# Antibody Fv mutants against the bleomycin resistance protein

Target, the bleomycin resistance protein from Pseudomonadota: MIDVFPEADTLPLFPSRDFKKTIAFYDKLGFGVDLHVPGPEGYLILVSGPMELHFFPCPDLDPKTSIVGVYIRSDDVDTLFDIISPEFLPGEGIPRYEPPADRPWGMREFYVVDEDGSILKFGQQIE

Starting Fv: VH: QVQLVQSGAEVKKPGASVKVSCKAFGYSFTYFYIHWVRQAPGQGLEWVGWINADSGFTNYAQKFQGRVTMTRDTSISTAYMELSRLRSDDTAVYYCARVKGILSSFDIWGQGTMVTVSS VL: DIQMTQSPSSVSASVGDRVTIACRASESSYGYLNWYQQRPGKAPQLLIYADDTLASGVPSRFSGSGSGTDFTLTINSLQPEDFATYYCQQSSYDGVTFGGGTKLEIK

Here is the predicted structure of the unmutated complex.
Amino acid sequence: MIDVFPEADTLPLFPSRDFKKTIAFYDKLGFGVDLHVPGPEGYLILVSGPMELHFFPCPDLDPKTSIVGVYIRSDDVDTLFDIISPEFLPGEGIPRYEPPADRPWGMREFYVVDEDGSILKFGQQIE
Amino acid sequence: QVQLVQSGAEVKKPGASVKVSCKAFGYSFTYFYIHWVRQAPGQGLEWVGWINADSGFTNYAQKFQGRVTMTRDTSISTAYMELSRLRSDDTAVYYCARVKGILSSFDIWGQGTMVTVSS
Amino acid sequence: DIQMTQSPSSVSASVGDRVTIACRASESSYGYLNWYQQRPGKAPQLLIYADDTLASGVPSRFSGSGSGTDFTLTINSLQPEDFATYYCQQSSYDGVTFGGGTKLEIK
């Protein structure tokens, strides 16, 4: 029996219909390309300093049916929002952003939804 | 403003060494690679190598292996390229440029440093 | 070990013309193709990355197209400031390759 889960890193893994479009989308959010393997058995790794996102090919994905996301904890989501500057995106649909707001569950959060429907949730505990 | 500022022009004799600096402003220096690219007068762009500003790991083009050393000083956000045993065909403008990931484009370039090798 | 062949090596054109520049890779790479503009006496500047995505602040008269080994840069309605040399480029895990360049001159 394991008492405590061993120390390890957890990395998000998202679908992508088109790696080229995913690269362009996430470049606007400050990500560069660290690994790109094309084709149906392909893989993509995007990096921005300590942030690392992995992608697998899913060319037939319907973005409206996506249920994939990641929760990213921050000490200051308002500053992070200003740095990321996602306002170039629409406020509705796919892709989109949603500005920082306080939620009833005690978190201040903002969201970015990529072109494939995957959601990045940025949250800071209120207090 | 995000920018890379390079050291001034150098005139060297064959057999000498040159060390060019590239100081970063306005961004987190250790999050990026610094590449070095040179351009001989009237010629195209030639890749020299890269350094990972965080780890200090390097990768050099085969042509320069054994003659080039790339270093950085993270305390002053500065990358360096040293080329030894200079010869006249090393006369070129040497650029630094930053890159987010190994396969990414060169999004910010330094102004270039002219290195002239003549007897 | 990817070689990039760029054509033509030079082209003369008038303001308002459409110009196309070709870039051919010796093999399909893991990286995407990027384009740079270099004005006389200046450092190169990123123009297009990931084959066809415009860099920030680049006018819409520039476009990239192609995939695999064959790529094209198109300039619609050529402007005086577009007279420059253009380079294609790809990255791999072992290094970086530039095309030989295309010099665009005013007619």

The site comprised a target helix bearing Lys20, Ile23, Ala24 and Asp27, a strand from Gly32 to His36, and nearby loops. VL faced the helix and the His36 end of the strand, CDR-H3 hydrogen-bonded to the strand's backbone, and CDR-H1 lay against the Gly49–Pro50 loop.

Binder residues carry a VH or VL label, unlabelled residues belong to the target, and numbering is sequential along each chain. Nothing was measured: the structures were predicted, and a computational model judged each change in binding. Each mutant was built on and compared with the template, meaning the best design up to that point.

## 1. VL p.Thr53Phe

VL Thr53, in CDR-L2, rested against Ala24 of the helix. Phenylalanine here was predicted to bind better, and the mutant became the template. The ring reached Lys20 and Lys21 as well as Ala24, and VL Tyr49 also gained contact with Ala24. The larger side chain probably covered more of the nonpolar surface formed by the alanine and the lysine stems.

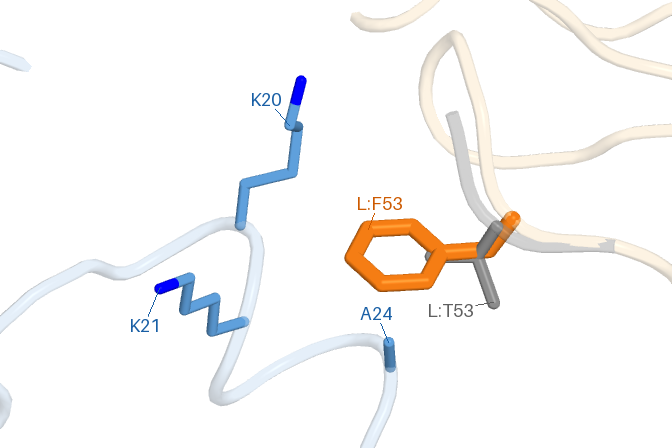
VL p.Thr53Phe beside Lys20, Lys21 and Ala24, with the old side chain gray, the new one orange and target residues blue. Dashes in these pictures mark polar contacts in a single prediction; the description keeps to bonds found in a majority of the models.

## 2. VL p.Tyr32Asn

In CDR-L1, VL Tyr32 lay against Lys20, Ile23 and His36 and hydrogen-bonded to the histidine. The asparagine mutant scored below the template. It bonded to the His36 backbone but lost the packing, the pose shifted, and VH Lys100 lost its salt bridge to Asp27. A short polar side chain apparently could not replace the ring's nonpolar surface.

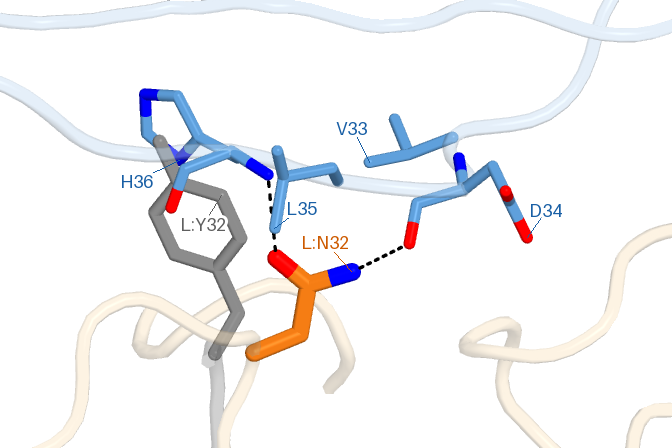
VL p.Tyr32Asn near Val33 to His36, with the old binder laid onto the new pose.

## 3. VH p.Tyr31Asp

VH Tyr31, in CDR-H1, covered Gly49 and Pro50. The calculation disfavored aspartate in its place. Contact with Gly49 remained, but Pro50 was out of reach. Aromatic rings stack well on proline, and a small carboxylate was probably a poor substitute.

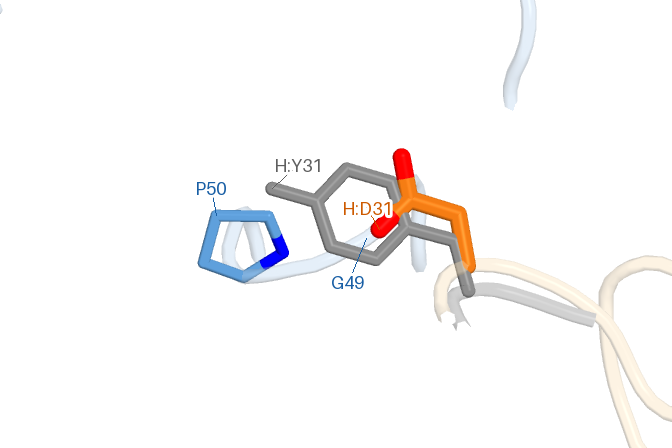
VH p.Tyr31Asp at Gly49 and Pro50.

## 4. VL p.Tyr49Trp

The framework residue VL Tyr49 touched Ala24 and Asp27, forming a hydrogen bond with the latter. Tryptophan scored about level with it, so the template kept tyrosine. The indole met both residues without that bond, while the VL Ala50 backbone gained one to Lys20 and VL Tyr32 lost its Lys20 contact. These changes may have offset each other.

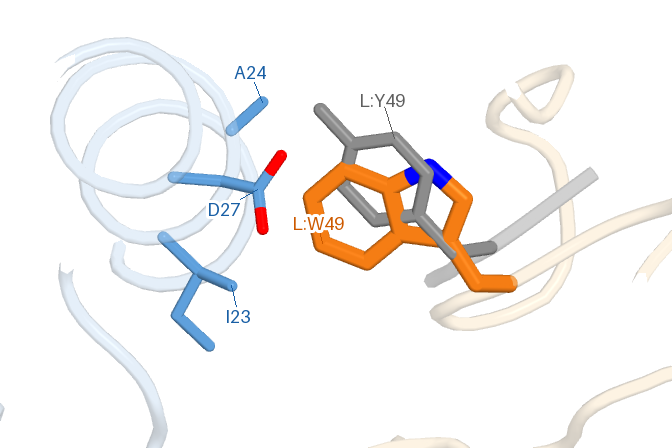
VL p.Tyr49Trp with Ile23, Ala24 and Asp27.

## 5. VH p.Leu103His

VH Leu103, in CDR-H3, packed against Val33 and shared a backbone hydrogen bond with it. Histidine was computed to be strongly unfavorable. The model could not place this mutant reliably, so no new contacts could be read. A polar ring may have been hard to accommodate beside the paired backbones.

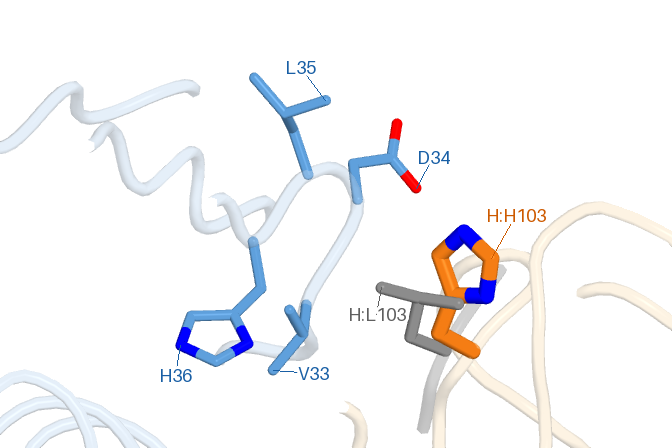
VH p.Leu103His laid onto the template's pose, near Val33 to His36.

## 6. VL p.Tyr32Leu

Leucine replaced VL Tyr32, which had contacted Lys20, Ile23 and His36. This mutant scored above the template and was carried forward. VL Leu32 gave up the His36 hydrogen bond but kept the packing and added Val33. Elsewhere, VH Leu103 gained contact with Asp34, VL Tyr93 moved its hydrogen bond from the His36 backbone to that of Asp34, and VL Asp52 lost a salt bridge to Lys20. Together with the asparagine result, this suggested that nonpolar fit mattered more here than hydrogen bonding.

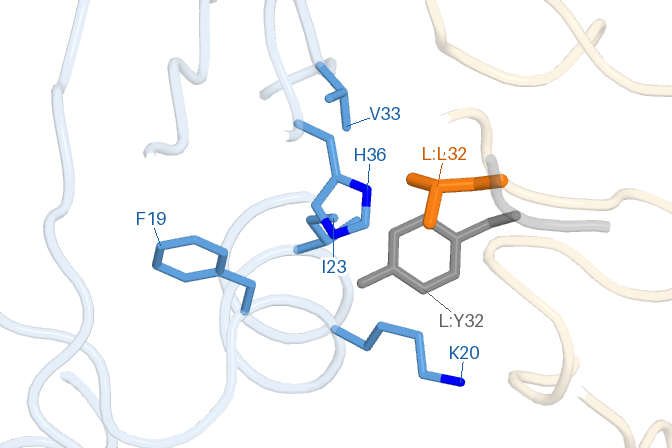
VL p.Tyr32Leu among Phe19, Lys20, Ile23, Val33 and His36.

## 7. VH p.Gly101Lys

VH Gly101, in CDR-H3, only grazed Gly32, Val33, Asp34 and Val47. With lysine there, the Fv was predicted to bind worse. The new side chain lay along Gly32 to Asp34 and formed a salt bridge with Asp34, but the VH Ile102 backbone lost its hydrogen bonds to Val33 and Asp34. Making room for lysine probably disturbed the loop at a cost the salt bridge did not repay.

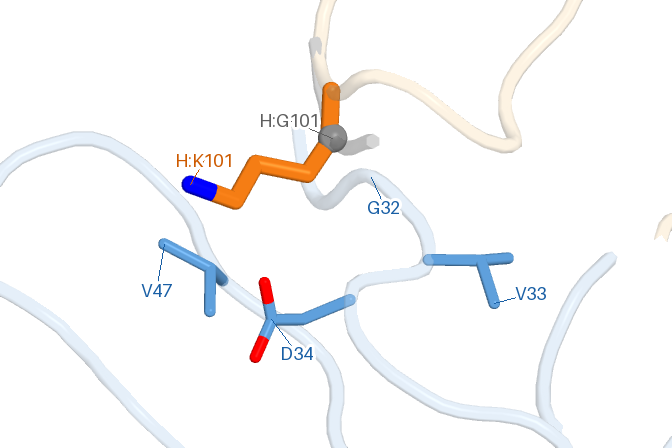
VH p.Gly101Lys beside Gly32, Val33, Asp34 and Val47.

## 8. VL p.Phe53Leu

VL Phe53 spanned Lys20, Lys21 and Ala24. The change to leucine was disfavored by the calculation. Leucine reached only Ala24, and VL Leu32 and VL Tyr49 lost some helix packing, although Lys20 gained a hydrogen bond to VL Ala50 and a salt bridge to VL Asp52. Reduced coverage of the helix may have outweighed those gains in this template.

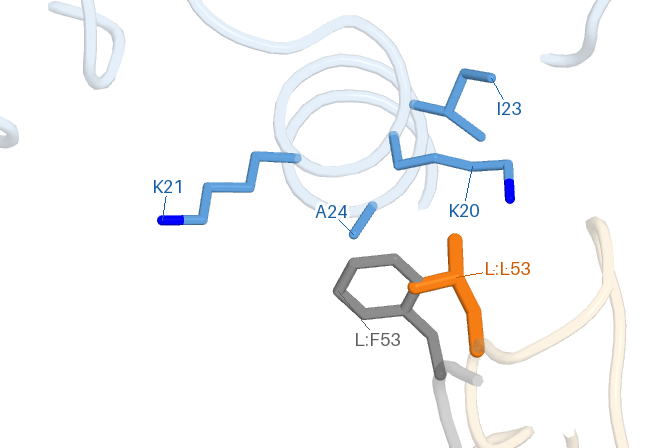
VL p.Phe53Leu facing Lys20, Lys21, Ile23 and Ala24.

## 9. VH p.Gly101Ile

Isoleucine took the place of VH Gly101, which had brushed the strand and Val47. The mutant scored far below the template. No dependable pose emerged. As with lysine, crowding was a plausible cause, perhaps made worse by branching so close to the backbone.

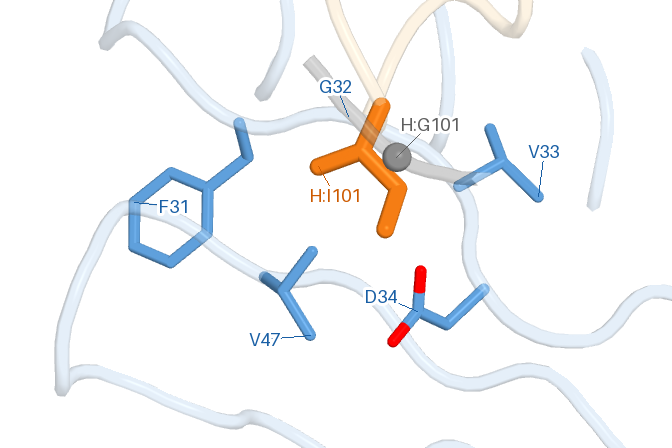
VH p.Gly101Ile laid onto the template's pose, near Phe31 to Asp34 and Val47.

## 10. VH p.Ile102Leu

VH Ile102, in CDR-H3, bonded through its backbone to Val33 and Asp34 and also leaned on Asp34. Leucine left predicted binding essentially unchanged and was not adopted. It made the same contacts, though VH Lys100 no longer touched Phe31. The position seemed to contribute mainly through its backbone.

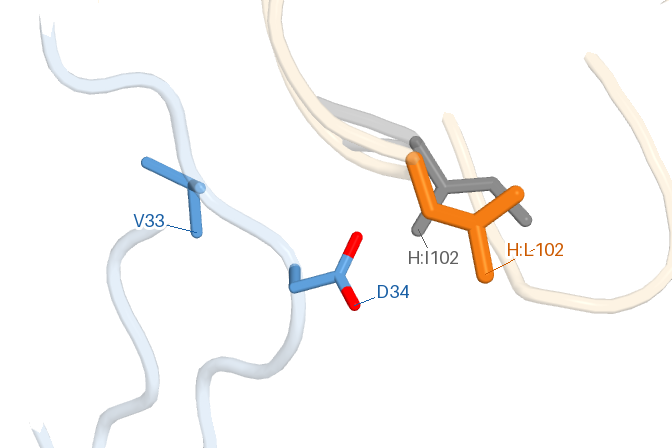
VH p.Ile102Leu next to Val33 and Asp34.

## 11. VH p.Ile102Arg

This mutation put a positive charge where VH Ile102 had rested on Asp34. The calculation showed no clear preference, and isoleucine stayed. Arginine preserved the backbone bonds and added a salt bridge and a hydrogen bond with Asp34, while VL Tyr93 lost its own bond to that residue. That loss, or the cost of stripping water from the charges, may have cancelled the gain.

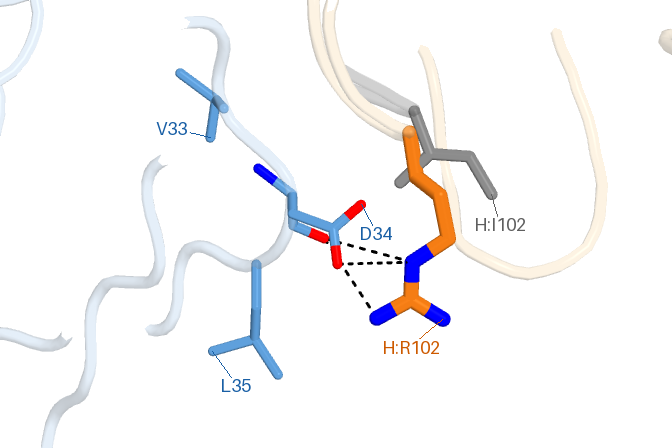
VH p.Ile102Arg with Val33, Asp34 and Leu35.

## 12. VH p.Gly101Met and VH p.Leu103Gln

Two CDR-H3 residues changed together: VH Gly101, which skimmed the strand, and VH Leu103, which by then lay against Val33, Asp34 and Leu35. The pair was predicted to bind much worse. The model found no trustworthy pose. Added bulk at the first position, lost hydrophobicity at the second, or both could have been responsible.

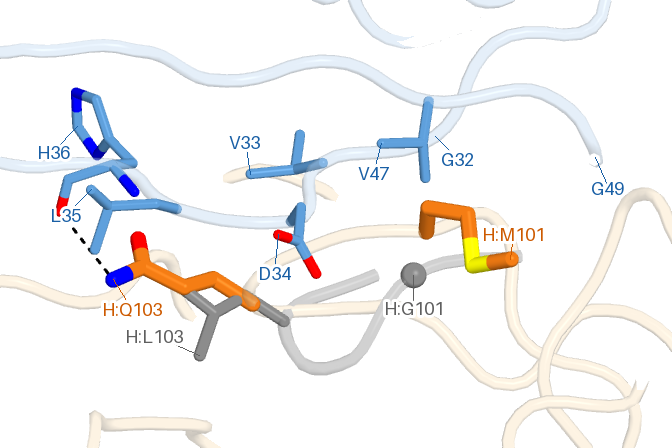
VH p.Gly101Met and VH p.Leu103Gln near Gly32 to His36, Val47 and Gly49.

## 13. VH p.Tyr31His and VL p.Phe53Trp

VH Tyr31 sat on Gly49 and Pro50, and VL Phe53 on Lys20, Lys21 and Ala24. Exchanging both rings was computed to be unfavorable. Histidine retained the loop contacts, while tryptophan touched Lys21 and Ala24 and bonded to the Lys20 backbone. VL Tyr49 lost its hydrogen bond to Asp27, VL Leu32 its contact with Lys20, and VL Tyr93 its contact with Leu35. The indole may have displaced its neighbours, but neither mutation was tested alone.

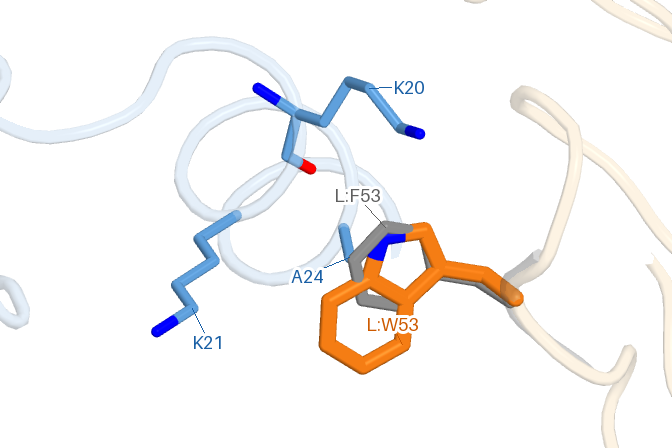
VL p.Phe53Trp beside Lys20, Lys21 and Ala24.

## 14. VH p.Ser28Ile and VH p.Asn52Tyr

Neither VH Ser28 in CDR-H1 nor VH Asn52 in CDR-H2 had a consistent contact with the target. The calculation favored the double mutant, which became the template. VH Ile28 packed against Ile83, on another helix, while VH Tyr52 only just reached Gly49. Extending the nonpolar interface at its rim was a plausible explanation, although the credit could not be divided between the mutations.

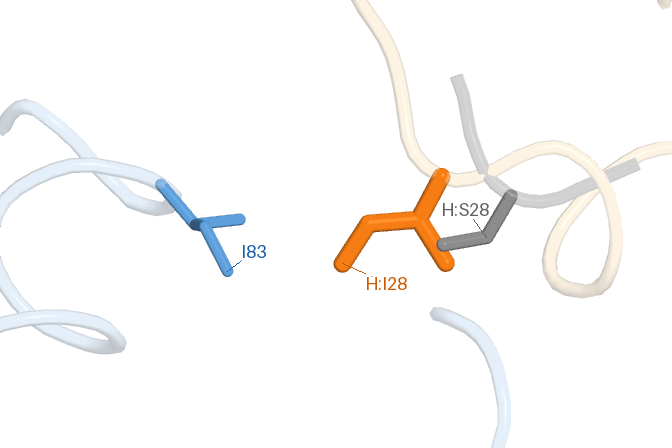
VH p.Ser28Ile with Ile83.

## 15. VL p.Phe53Leu

Leucine was tried again on the updated template, where VL Phe53 still covered Lys20, Lys21 and Ala24. This time the two scored about the same, and phenylalanine was retained. Leucine again touched only Ala24, but VL Leu32 did not lose its Lys20 contact as it had in mutant 8. The contacts did not clearly explain the different outcome, and the ring's advantage appeared to depend on context.

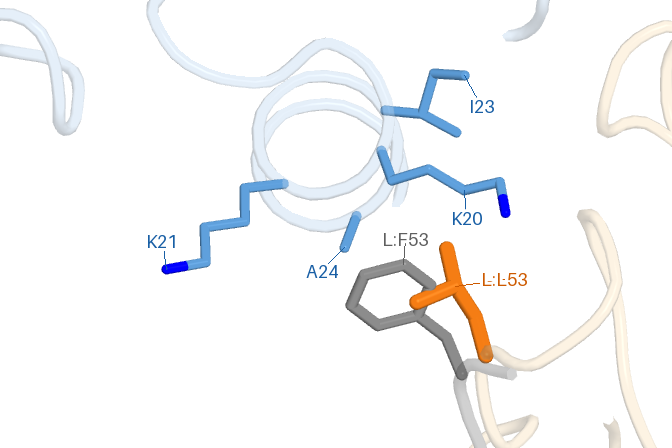
VL p.Phe53Leu alongside Lys20, Lys21, Ile23 and Ala24.

## 16. VH p.Lys100Tyr

VH Lys100, in CDR-H3, ran across Gly30, Phe31 and Gly32 and formed a salt bridge with Asp27. Tyrosine was heavily disfavored by the calculation. The complex could not be modelled with confidence. A rigid, neutral ring probably could neither follow lysine's path nor complement the aspartate's charge.

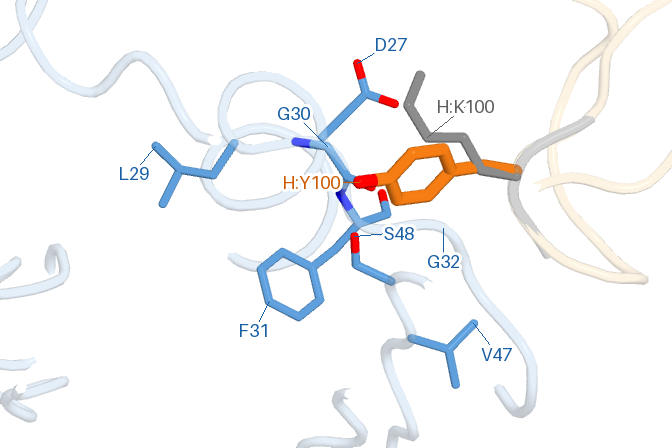
VH p.Lys100Tyr laid onto the template's pose, near Asp27, Leu29 to Gly32, Val47 and Ser48.

## The resulting design

Best design overall: VH: QVQLVQSGAEVKKPGASVKVSCKAFGYIFTYFYIHWVRQAPGQGLEWVGWIYADSGFTNYAQKFQGRVTMTRDTSISTAYMELSRLRSDDTAVYYCARVKGILSSFDIWGQGTMVTVSS VL: DIQMTQSPSSVSASVGDRVTIACRASESSYGLLNWYQQRPGKAPQLLIYADDFLASGVPSRFSGSGSGTDFTLTINSLQPEDFATYYCQQSSYDGVTFGGGTKLEIK

This was mutant 14, carrying VL p.Thr53Phe, VL p.Tyr32Leu, VH p.Ser28Ile and VH p.Asn52Tyr. It was predicted to bind far better than the starting Fv, and its interface was modelled with confidence.

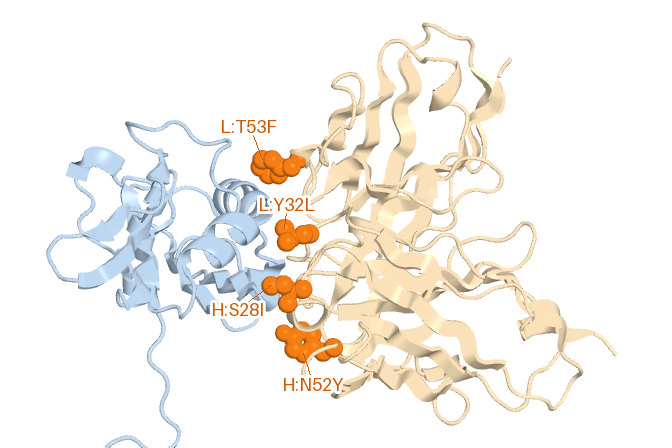
The whole final complex, with the target pale blue, the binder pale orange and side chains that differ from the start as orange spheres.

## What the predictions favored

The predictions favored a CDR-H3 lying closely along the target strand, with VH Ile102, VH Leu103 and VH Ser104 hydrogen-bonded to the Val33 backbone. The preferred loop had lysine at VH 100 to meet Asp27, glycine at VH 101 and hydrophobic leucine at VH 103. VH 102 was permissive, accepting leucine or arginine without clear gain.

Around that core, the calculation preferred nonpolar coverage: leucine at VL 32 against Ile23 and Val33, tyrosine at VH 31 over Pro50, and phenylalanine at VL 53 on the helix, though leucine matched it in one template. VL 49 accepted tyrosine or tryptophan, and VH Ile28 and VH Tyr52 were favored as a pair.

By these predictions, the changes to avoid were bulky side chains at VH 101, polar ones at VH 103, a neutral ring at VH 100, and short polar residues at VH 31 or VL 32. New salt bridges to Asp34 brought no computed benefit, so preserving the backbone pairing took priority over adding charge.